The binder covers a largely helical surface of ribonuclease P protein component 3 from Candidatus Naiadarchaeales. Aliphatic and aromatic side chains line this surface, interspersed with arginines and glutamines.

Target sequence: MYDLHNFILTRKEEHAQYFQQFGIRGISVIFENNFDVRKFHELKERYQNLDLISVVEVVAERKGEVKKAIDKFRNQVDLIIVNARDTRAMRAAAEFSPIDFIAHAFVDQTAARDCAVNNVALEFDVADFLGVYGMKRATLISKLQFNLDLARKYKIPIILASGAQNVYGLRNATQIIAFAETLGFKHDEAKAAVLRNPFELVKRNRERRKGIEIAEGVKIVRE

The starting design is a 65-residue minibinder with three helices: MTEEEIEKKAEELKKEAKELIEKYKETGSKEIFERLLKIDAQLIIYGGYDDFSKPLKIEVIMVRS

Folding the sequences together gives this model.
């Protein structure tokens, strides 16, 4: 399983021995608005048995800031993502094809259409439900189900991840698939969101980077 | 779903999980373990995770995968 949105290696490393127990083969290392190449390589050497995925998470208010981050980091990292908890960042993210997914992607119909046109995936964390109670939980269920319906309508890939801050936030593929099915995902949709879509996104971006490196004097620009 | 429906689902799942944890401790059944993982996922959505899921996660997931 590839867990593309979590903060275990970003913040703490004390629980890395549990990754194998959860069936984790690929795990993200997330850098906010930056990329610390030295820290990432130190982690890669320490965790040689895992596929570490370099991620820049953009926190931006305007399109120009998102574009600037893409121009700076696109060729240095596996993934560029935007956290959509800020509505302005959500709209900017939906309009830019070089980003890979929107984290916490509670989009409206306009942003969903833009994601479909620009090949931007929608990402949701299991951790979003932790510490949410009463009416807020009922609202969260409804928002996610609405975005599932938008993803079906516009054929937008969904990525599910743990959002784990520590070991207690980790989930295996069986658990995240069950989480998705409980929210109304079909079995094949849940498997794609947990297993296929995260892996294929990483593979596609790495192949794209290799294609750029091989093409001497010719740049291949991907949307 | 209404808040009442969510709470009813959570109560039913907590009751089932308490029974299955005891059976899992006695048997080590793979089928019981798989059901407990699914109950954990459902309780994340329906609520009561902090009230129930810490013992379930620690005893079941951390001991066996």
């Amino acid at each position: 399983m590839y867990d593309l949105h979590n903060f275990i290696l970003t913040r703490k490393e004390e629980h890395a021995q549990y990754f194998q127990q959860f069936g984790i083969r690929g795990i993200s290392v997330i850098f906010e608005n930056n990329f610390d190449v030295r820290k990432f390589h130190e982690l890669k050497e320490r965790y040689q048995n895992l596929d570490l995925i370099s991620v820049v998470e953009v926190v931006a208010e305007r399109k120009g800031e998102v574009k600037k981050a893409i121009d700076k980091f696109r060729n240095q990292v596996d993934l560029i993502i935007v956290n959509a908890r800020d509505t302005r960042a959500m709209r900017a993210a939906a309009e830019f094809s070089p980003i890979d997914f929107i984290a916490h992607a509670f989009v409206d119909q306009t942003a969903a259409r833009d994601c479909a046109v620009n090949n931007v995936a929608l990402e949701f964390d299991v951790a979003d439900f932790l510490g949410v109670y009463g009416m807020k939980r009922a609202t969260l269920i409804s928002k996610l189900q609405f975005n599932l319906d938008l993803a079906r309508k516009y054929k937008i890939p969904i990525i599910l991840a743990s959002g784990a801050q520590n070991v207690y936030g980790l989930r295996n593929a069986t658990q995240i698939i069950a989480f998705a099915e409980t929210l109304g995902f079909k079995h094949d949709e849940a498997k794609a969101a947990v297993l296929r879509n995260p892996f294929e996104l990483v593979k596609r971006n790495r192949e794209r980077r290799k294609g750029i490196e091989i093409a001497e004097g010719v740049k291949i620009v991907r949307e | 779903m209404t808040e009442e429906e969510i709470e009813k689902k959570a109560e039913e799942l907590k009751k089932e999980a308490k029974e299955l944890i005891e059976k899992y401790k006695e048997t080590g059944s793979k089928e019981i373990f798989e059901r407990l993982l699914k109950i954990d996922a459902q309780l994340i959505i329906y609520g009561g995770y902090d009230d129930f899921s810490k013992p379930l996660k620690i005893e079941v997931i951390m001991v066996r995968s």

All structures and binding effects here are computed and would need experimental confirmation. Each trial makes substitutions in the parent, the best binder so far, which stays in place unless a variant improves on it.

## Trial 1: G47S

Binder G47, in helix 2, just grazes target R137. Engineered into the parent, G47S loosens predicted binding. The variant has no reliable placement on the target, perhaps because even a small side chain crowds this spot.

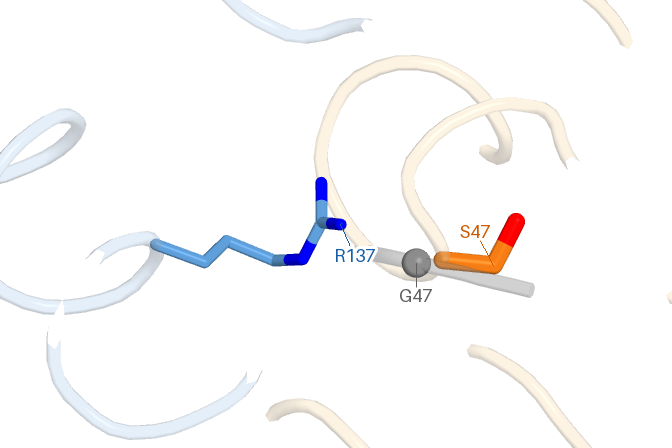
G47S beside target R137, with old side chains gray, new ones orange and target residues blue in all close-ups. In every panel, a dashed line is a polar contact in that particular model; only those that persist from model to model count as bonds in the text.

## Trial 2: I45L+G48Q

I45, in helix 2, nestles among target I141, F179, T182 and L183, while loop residue G48 brushes R137. The bottom line is much poorer predicted binding, with no dependable pose. Leucine's different branching may fit badly, or the loop may need glycine's flexibility.

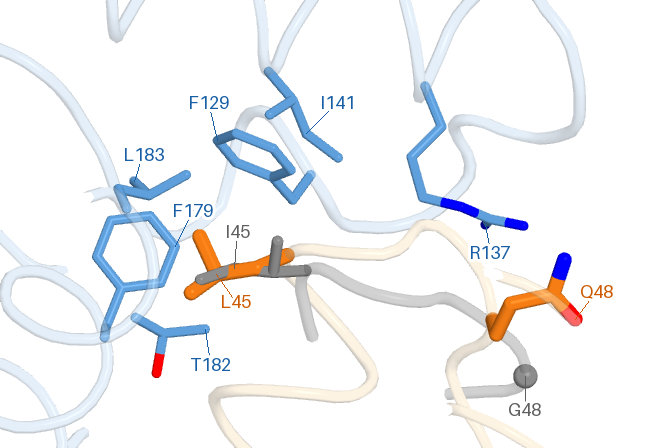
I45L+G48Q overlaid on the parent's pose, near target R137, I141, F179, T182 and L183.

## Trial 3: I44Y

I44, in helix 2, touches target V126, F129, R171 and F179. After I44Y, the binder is predicted to hold on about as tightly as the parent. Tyrosine trades the two phenylalanines for target L130 and hydrogen-bonds to R171 and, through backbone, R137. Gains and losses may cancel, and I44 stays.

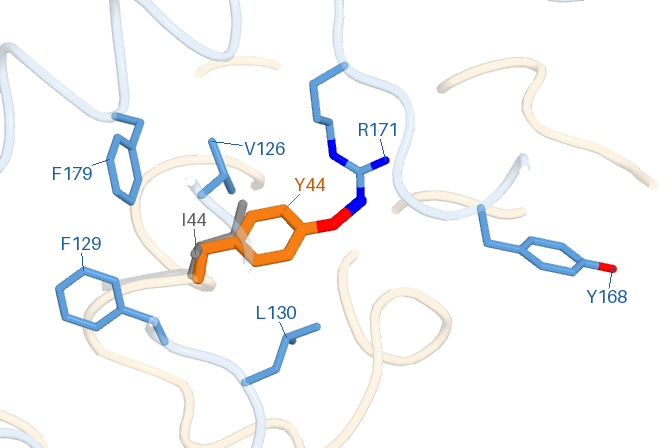
I44Y with target V126, F129, L130, R171 and F179.

## Trial 4: Y46T+I61H

Y46, in helix 2, rests on target T182, and I61, in helix 3, on F22. If we introduce both substitutions, we see far looser predicted binding and an uncertain pose. Shrinking one hydrophobic contact and making the other more polar could each contribute.

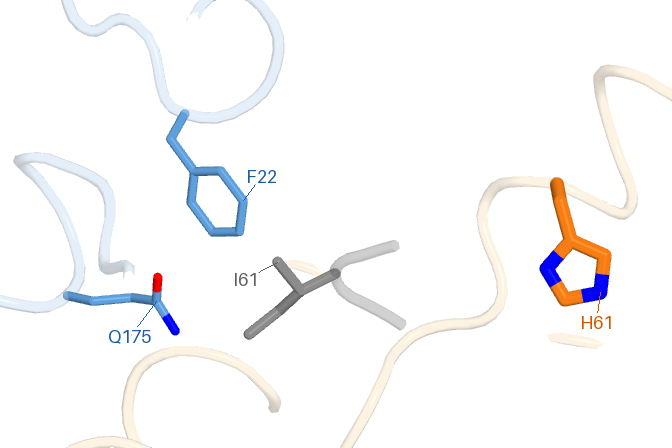
I61H overlaid on the parent's pose, near target F22 and Q175.

## Trial 5: K38E+D40E

In helix 2, K38 skims target A178, while D40 forms a salt bridge with R171 and a hydrogen bond to Q175. The computed binding verdict: worsened. No trustworthy pose emerges. E40 keeps the charge but may overshoot its partners, though the charge reversal at 38 could also be responsible.

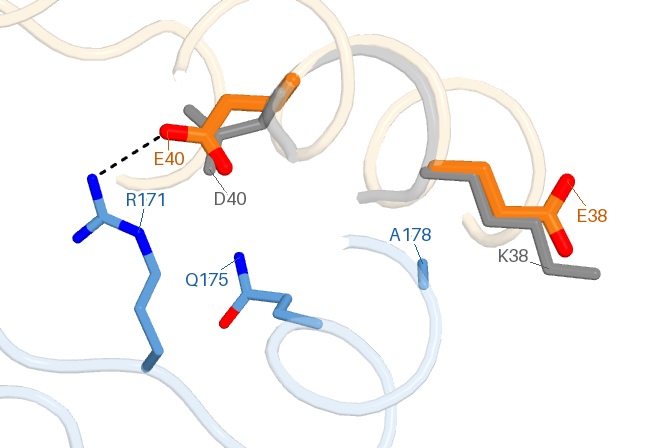
K38E+D40E with target R171, Q175 and A178.

## Trial 6: Y46F+K57Y

Y46 contacts target T182. K57, in helix 3, touches and hydrogen-bonds to target Y168, but sits near the likewise positive R171. Benchmarked against the parent, this variant ranks higher for predicted binding and replaces it.

F46 keeps the T182 contact and gains a backbone hydrogen bond to target R137. Y57 lies against target F22, Y168 and R171, hydrogen-bonding to R171 and the backbones of V167 and L170. Swapping a repelled charge for a ring with a hydroxyl plausibly helps, although neither substitution is tested alone.

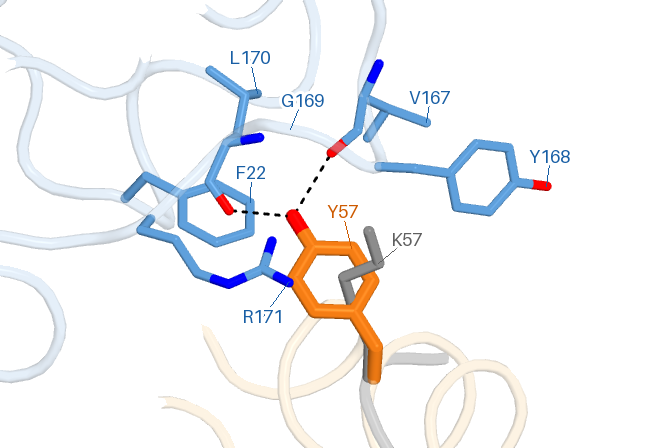
K57Y with target F22, V167, Y168, L170 and R171.

## Trial 7: A41F

A41, in helix 2, sits against target Q175, A178 and F179. Built into the parent, A41F sharply loosens predicted binding. The model cannot settle on a pose, suggesting that a ring is too large for this close approach between helices.

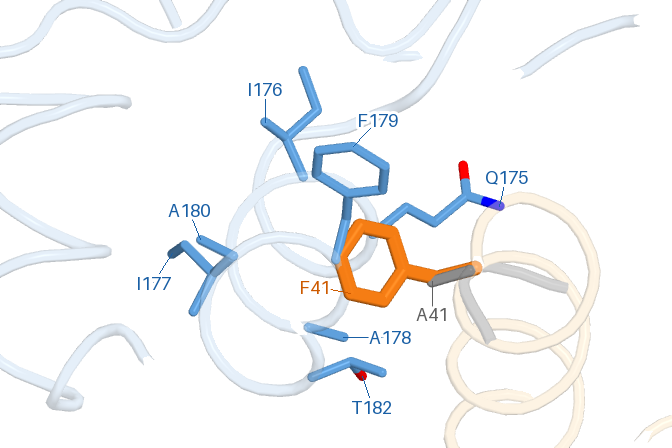
A41F overlaid on the parent's pose, near target Q175, A178 and F179.

## Trial 8: E3Y+I6K

In helix 1, E3 touches target G134, and I6 lightly meets R137. The bottom line for this pair is far poorer predicted binding. The pose is unresolved, but lysine might be repelled by the arginine, or tyrosine might be too bulky.

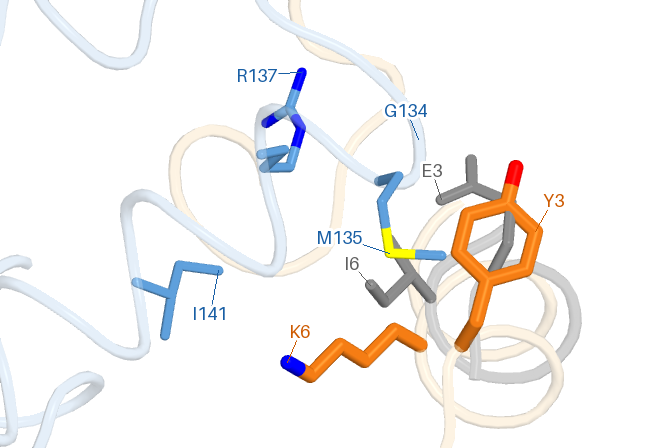
E3Y+I6K with target G134, M135, R137 and I141.

## Trial 9: K38M+I45Y

K38 leans on target A178, and I45 fills the patch formed by F129, I141, F179, T182 and L183. After these substitutions, the modelled binder holds on much more loosely, with no credible pose. Tyrosine could overfill the patch, though the effect of M38 cannot be separated.

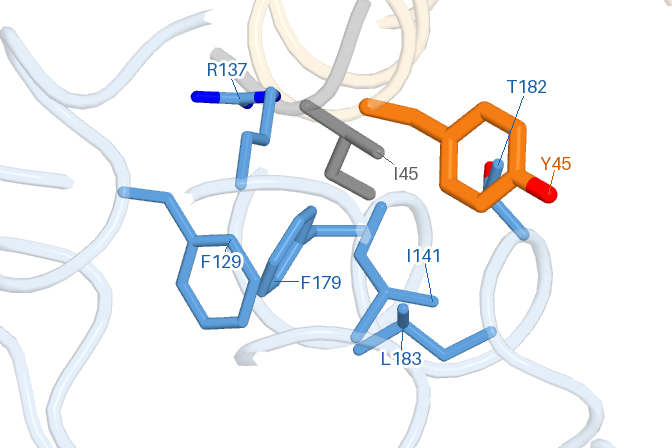
I45Y with target F129, I141, F179, T182 and L183.

## Trial 10: D40Q+Y57W

D40 pairs with target R171 and Q175, while Y57 contacts F22, Y168 and R171 and forms several hydrogen bonds. Introducing both substitutions gives looser predicted binding.

Neutral Q40 keeps the bond to Q175 but loses the salt bridge. W57 still touches both target rings and bonds to the Y168 backbone, but gives up tyrosine's hydrogen bonds. Both positions let go of R171, a likely cost.

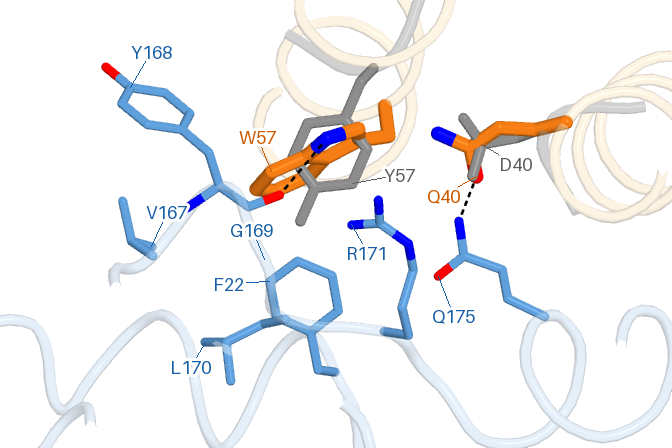
D40Q+Y57W with target F22, Y168, R171 and Q175.

## Trial 11: Y57L+M62T

Y57 spans target F22, Y168 and R171. M62, in the loop after helix 3, touches Y18 and V167 and makes a backbone hydrogen bond to Q21. The predicted binding verdict: greatly worsened. L57 makes no lasting contact, and T62 reaches only target F22. Both side chains may be too short to replace the lost interactions.

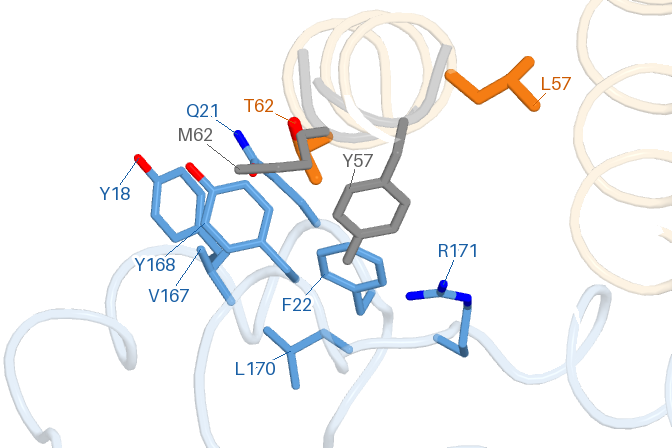
Y57L+M62T with target Y18, Q21, F22, V167, Y168 and R171.

## Trial 12: A41N

A41 faces target Q175, A178 and F179. Against the parent, A41N ranks far lower for predicted binding and yields no reliable pose. Since a polar amide fares as poorly as phenylalanine, limited space is the simplest explanation.

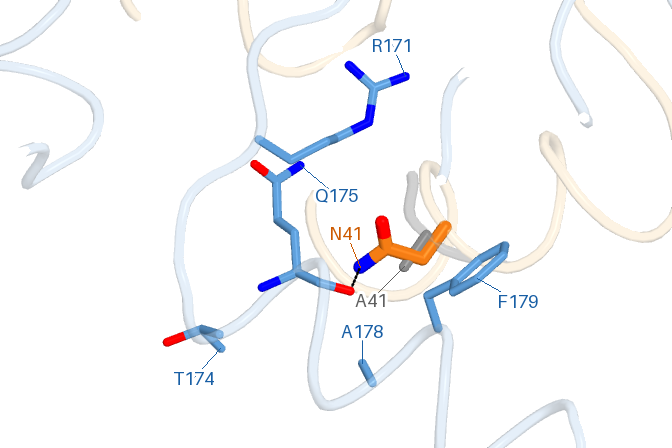
A41N with target Q175, A178 and F179.

## Trial 13: L37M

L37, in helix 2, lies against target T174 and Q175. Engineered into the parent, L37M greatly loosens predicted binding, leaving the pose in doubt. Both residues are hydrophobic, so leucine's particular shape may matter.

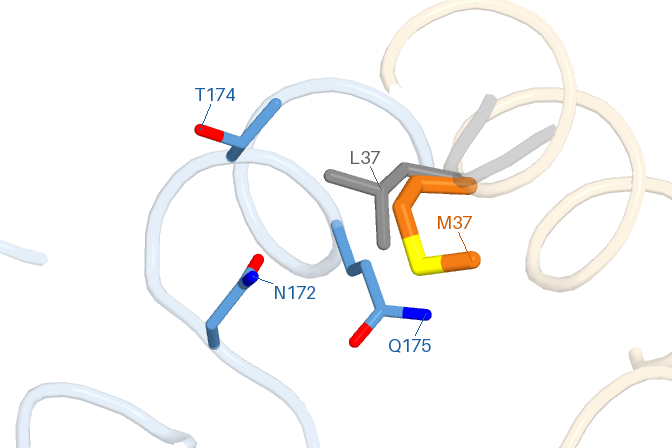
L37M overlaid on the parent's pose, near target T174 and Q175.

## Trial 14: Y57E+I61A

Y57 has its network around target Y168 and R171, while I61 now only grazes Q175. The bottom line is poorer predicted binding. Neither new residue keeps a steady contact, and the binder shifts. Binder E59 gains a salt bridge to target R171, but I58 leaves Y168 and M62 leaves Y18, losses that probably add to that of the tyrosine.

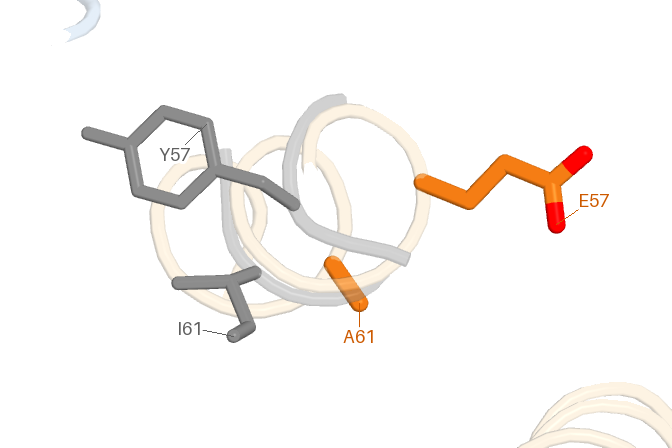
Y57E+I61A with the old binder laid onto the new pose and no target residue close enough to draw.

## Trial 15: G48L+I58M

G48 passes close to target V132, Y133 and R137, and I58, in helix 3, touches Y168. After G48L+I58M, the binder is expected to hold on far more loosely.

L48 contacts target Y133, and M58 reaches both F22 and Y168. However, binder Y57 loses its hold on V167 and Y168, and M62 leaves Y18. The new contacts may come at the expense of better ones nearby.

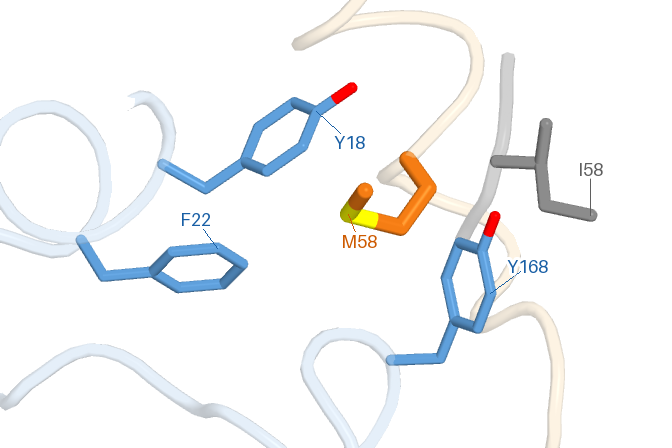
I58M with target Y18, F22 and Y168.

## Trial 16: L37I+F46L

L37 touches target T174 and Q175, while F46 touches T182 and makes a backbone hydrogen bond to R137. With both substitutions, we see looser predicted binding. The packing partners stay the same, but L46 lacks the hydrogen bond. That loss or subtler changes of shape could explain the decline.

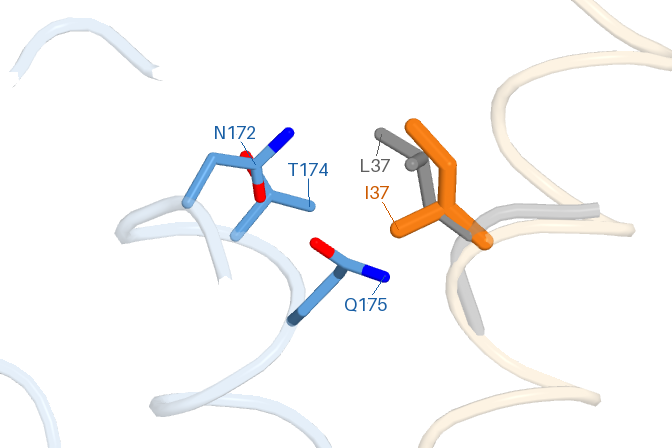
L37I with target N172, T174 and Q175.

## Trial 17: M62L

M62 contacts target Y18 and V167, with a backbone hydrogen bond to Q21. The computed binding verdict: improved, making this the new parent. L62 retains those interactions and adds target F22, while binder I45 gains a backbone hydrogen bond to R137. Branched leucine probably fits this aromatic patch more snugly than flexible methionine.

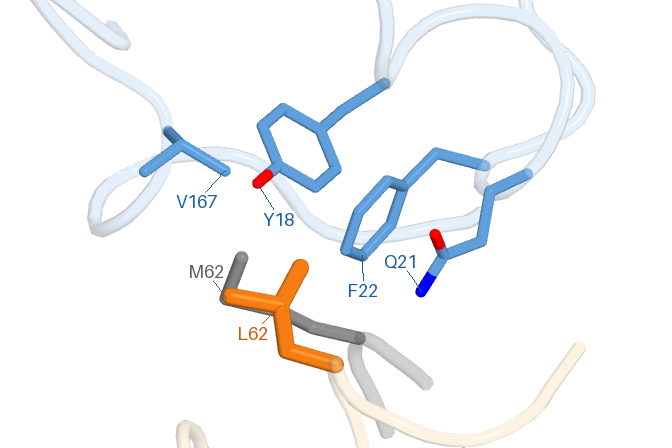
M62L with target Y18, Q21, F22 and V167.

## Trial 18: E3M+K38I

E3 touches target G134, and K38 touches A178. Benchmarked against the parent, this variant ranks higher for predicted binding and is carried forward. M3 contacts both G134 and M135, and I38 stays on A178, although binder A41 loses F179. Both substitutions put nonpolar side chains against nonpolar partners, a plausible benefit that cannot be assigned to either alone.

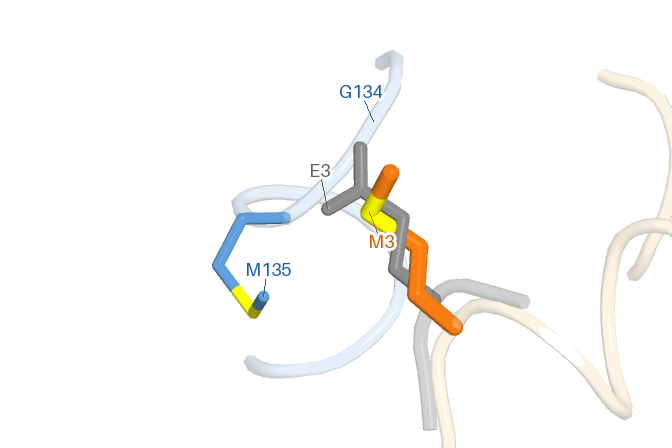
E3M with target G134 and M135.

## The resulting design

The best design carries E3M+K38I+Y46F+K57Y+M62L. Its predicted binding is far better than the starting design's, and its interface is modelled with confidence.

Final sequence: MTMEEIEKKAEELKKEAKELIEKYKETGSKEIFERLLIIDAQLIIFGGYDDFSKPLYIEVILVRS

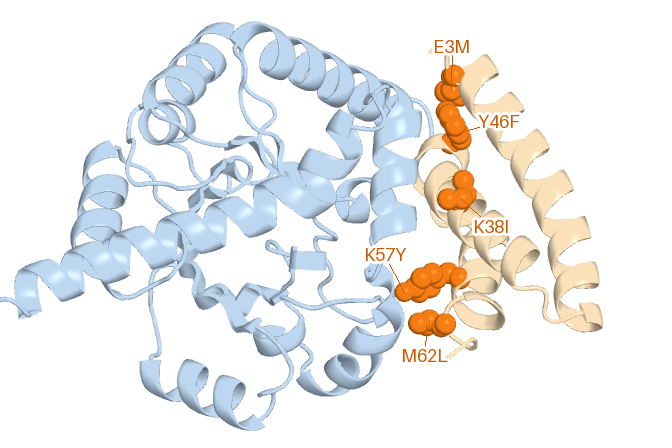
The final complex, with the target pale blue, the binder pale orange and the changed side chains as orange spheres.

## What this target wants

The predictions favor a closely fitted, mostly hydrophobic helix 2. That means leucine at binder position 37, a small alanine at 41, isoleucine at 45 against target I141, F179 and L183, and phenylalanine at 46. Position 44 accepts isoleucine or tyrosine. Around target R171, they favor aspartate at 40 for the salt bridge and tyrosine at 57 for both packing and hydrogen bonds. Toward the edges, they favor leucine at 62 against target Y18 and F22, and methionine at 3 together with isoleucine at 38.

The predictions argue against enlarging A41 or G47 and against methionine at 37. Less certainly, since the evidence comes from paired substitutions, they discourage replacing D40, I45, G48 or Y57, or placing a positive charge beside the target's arginines.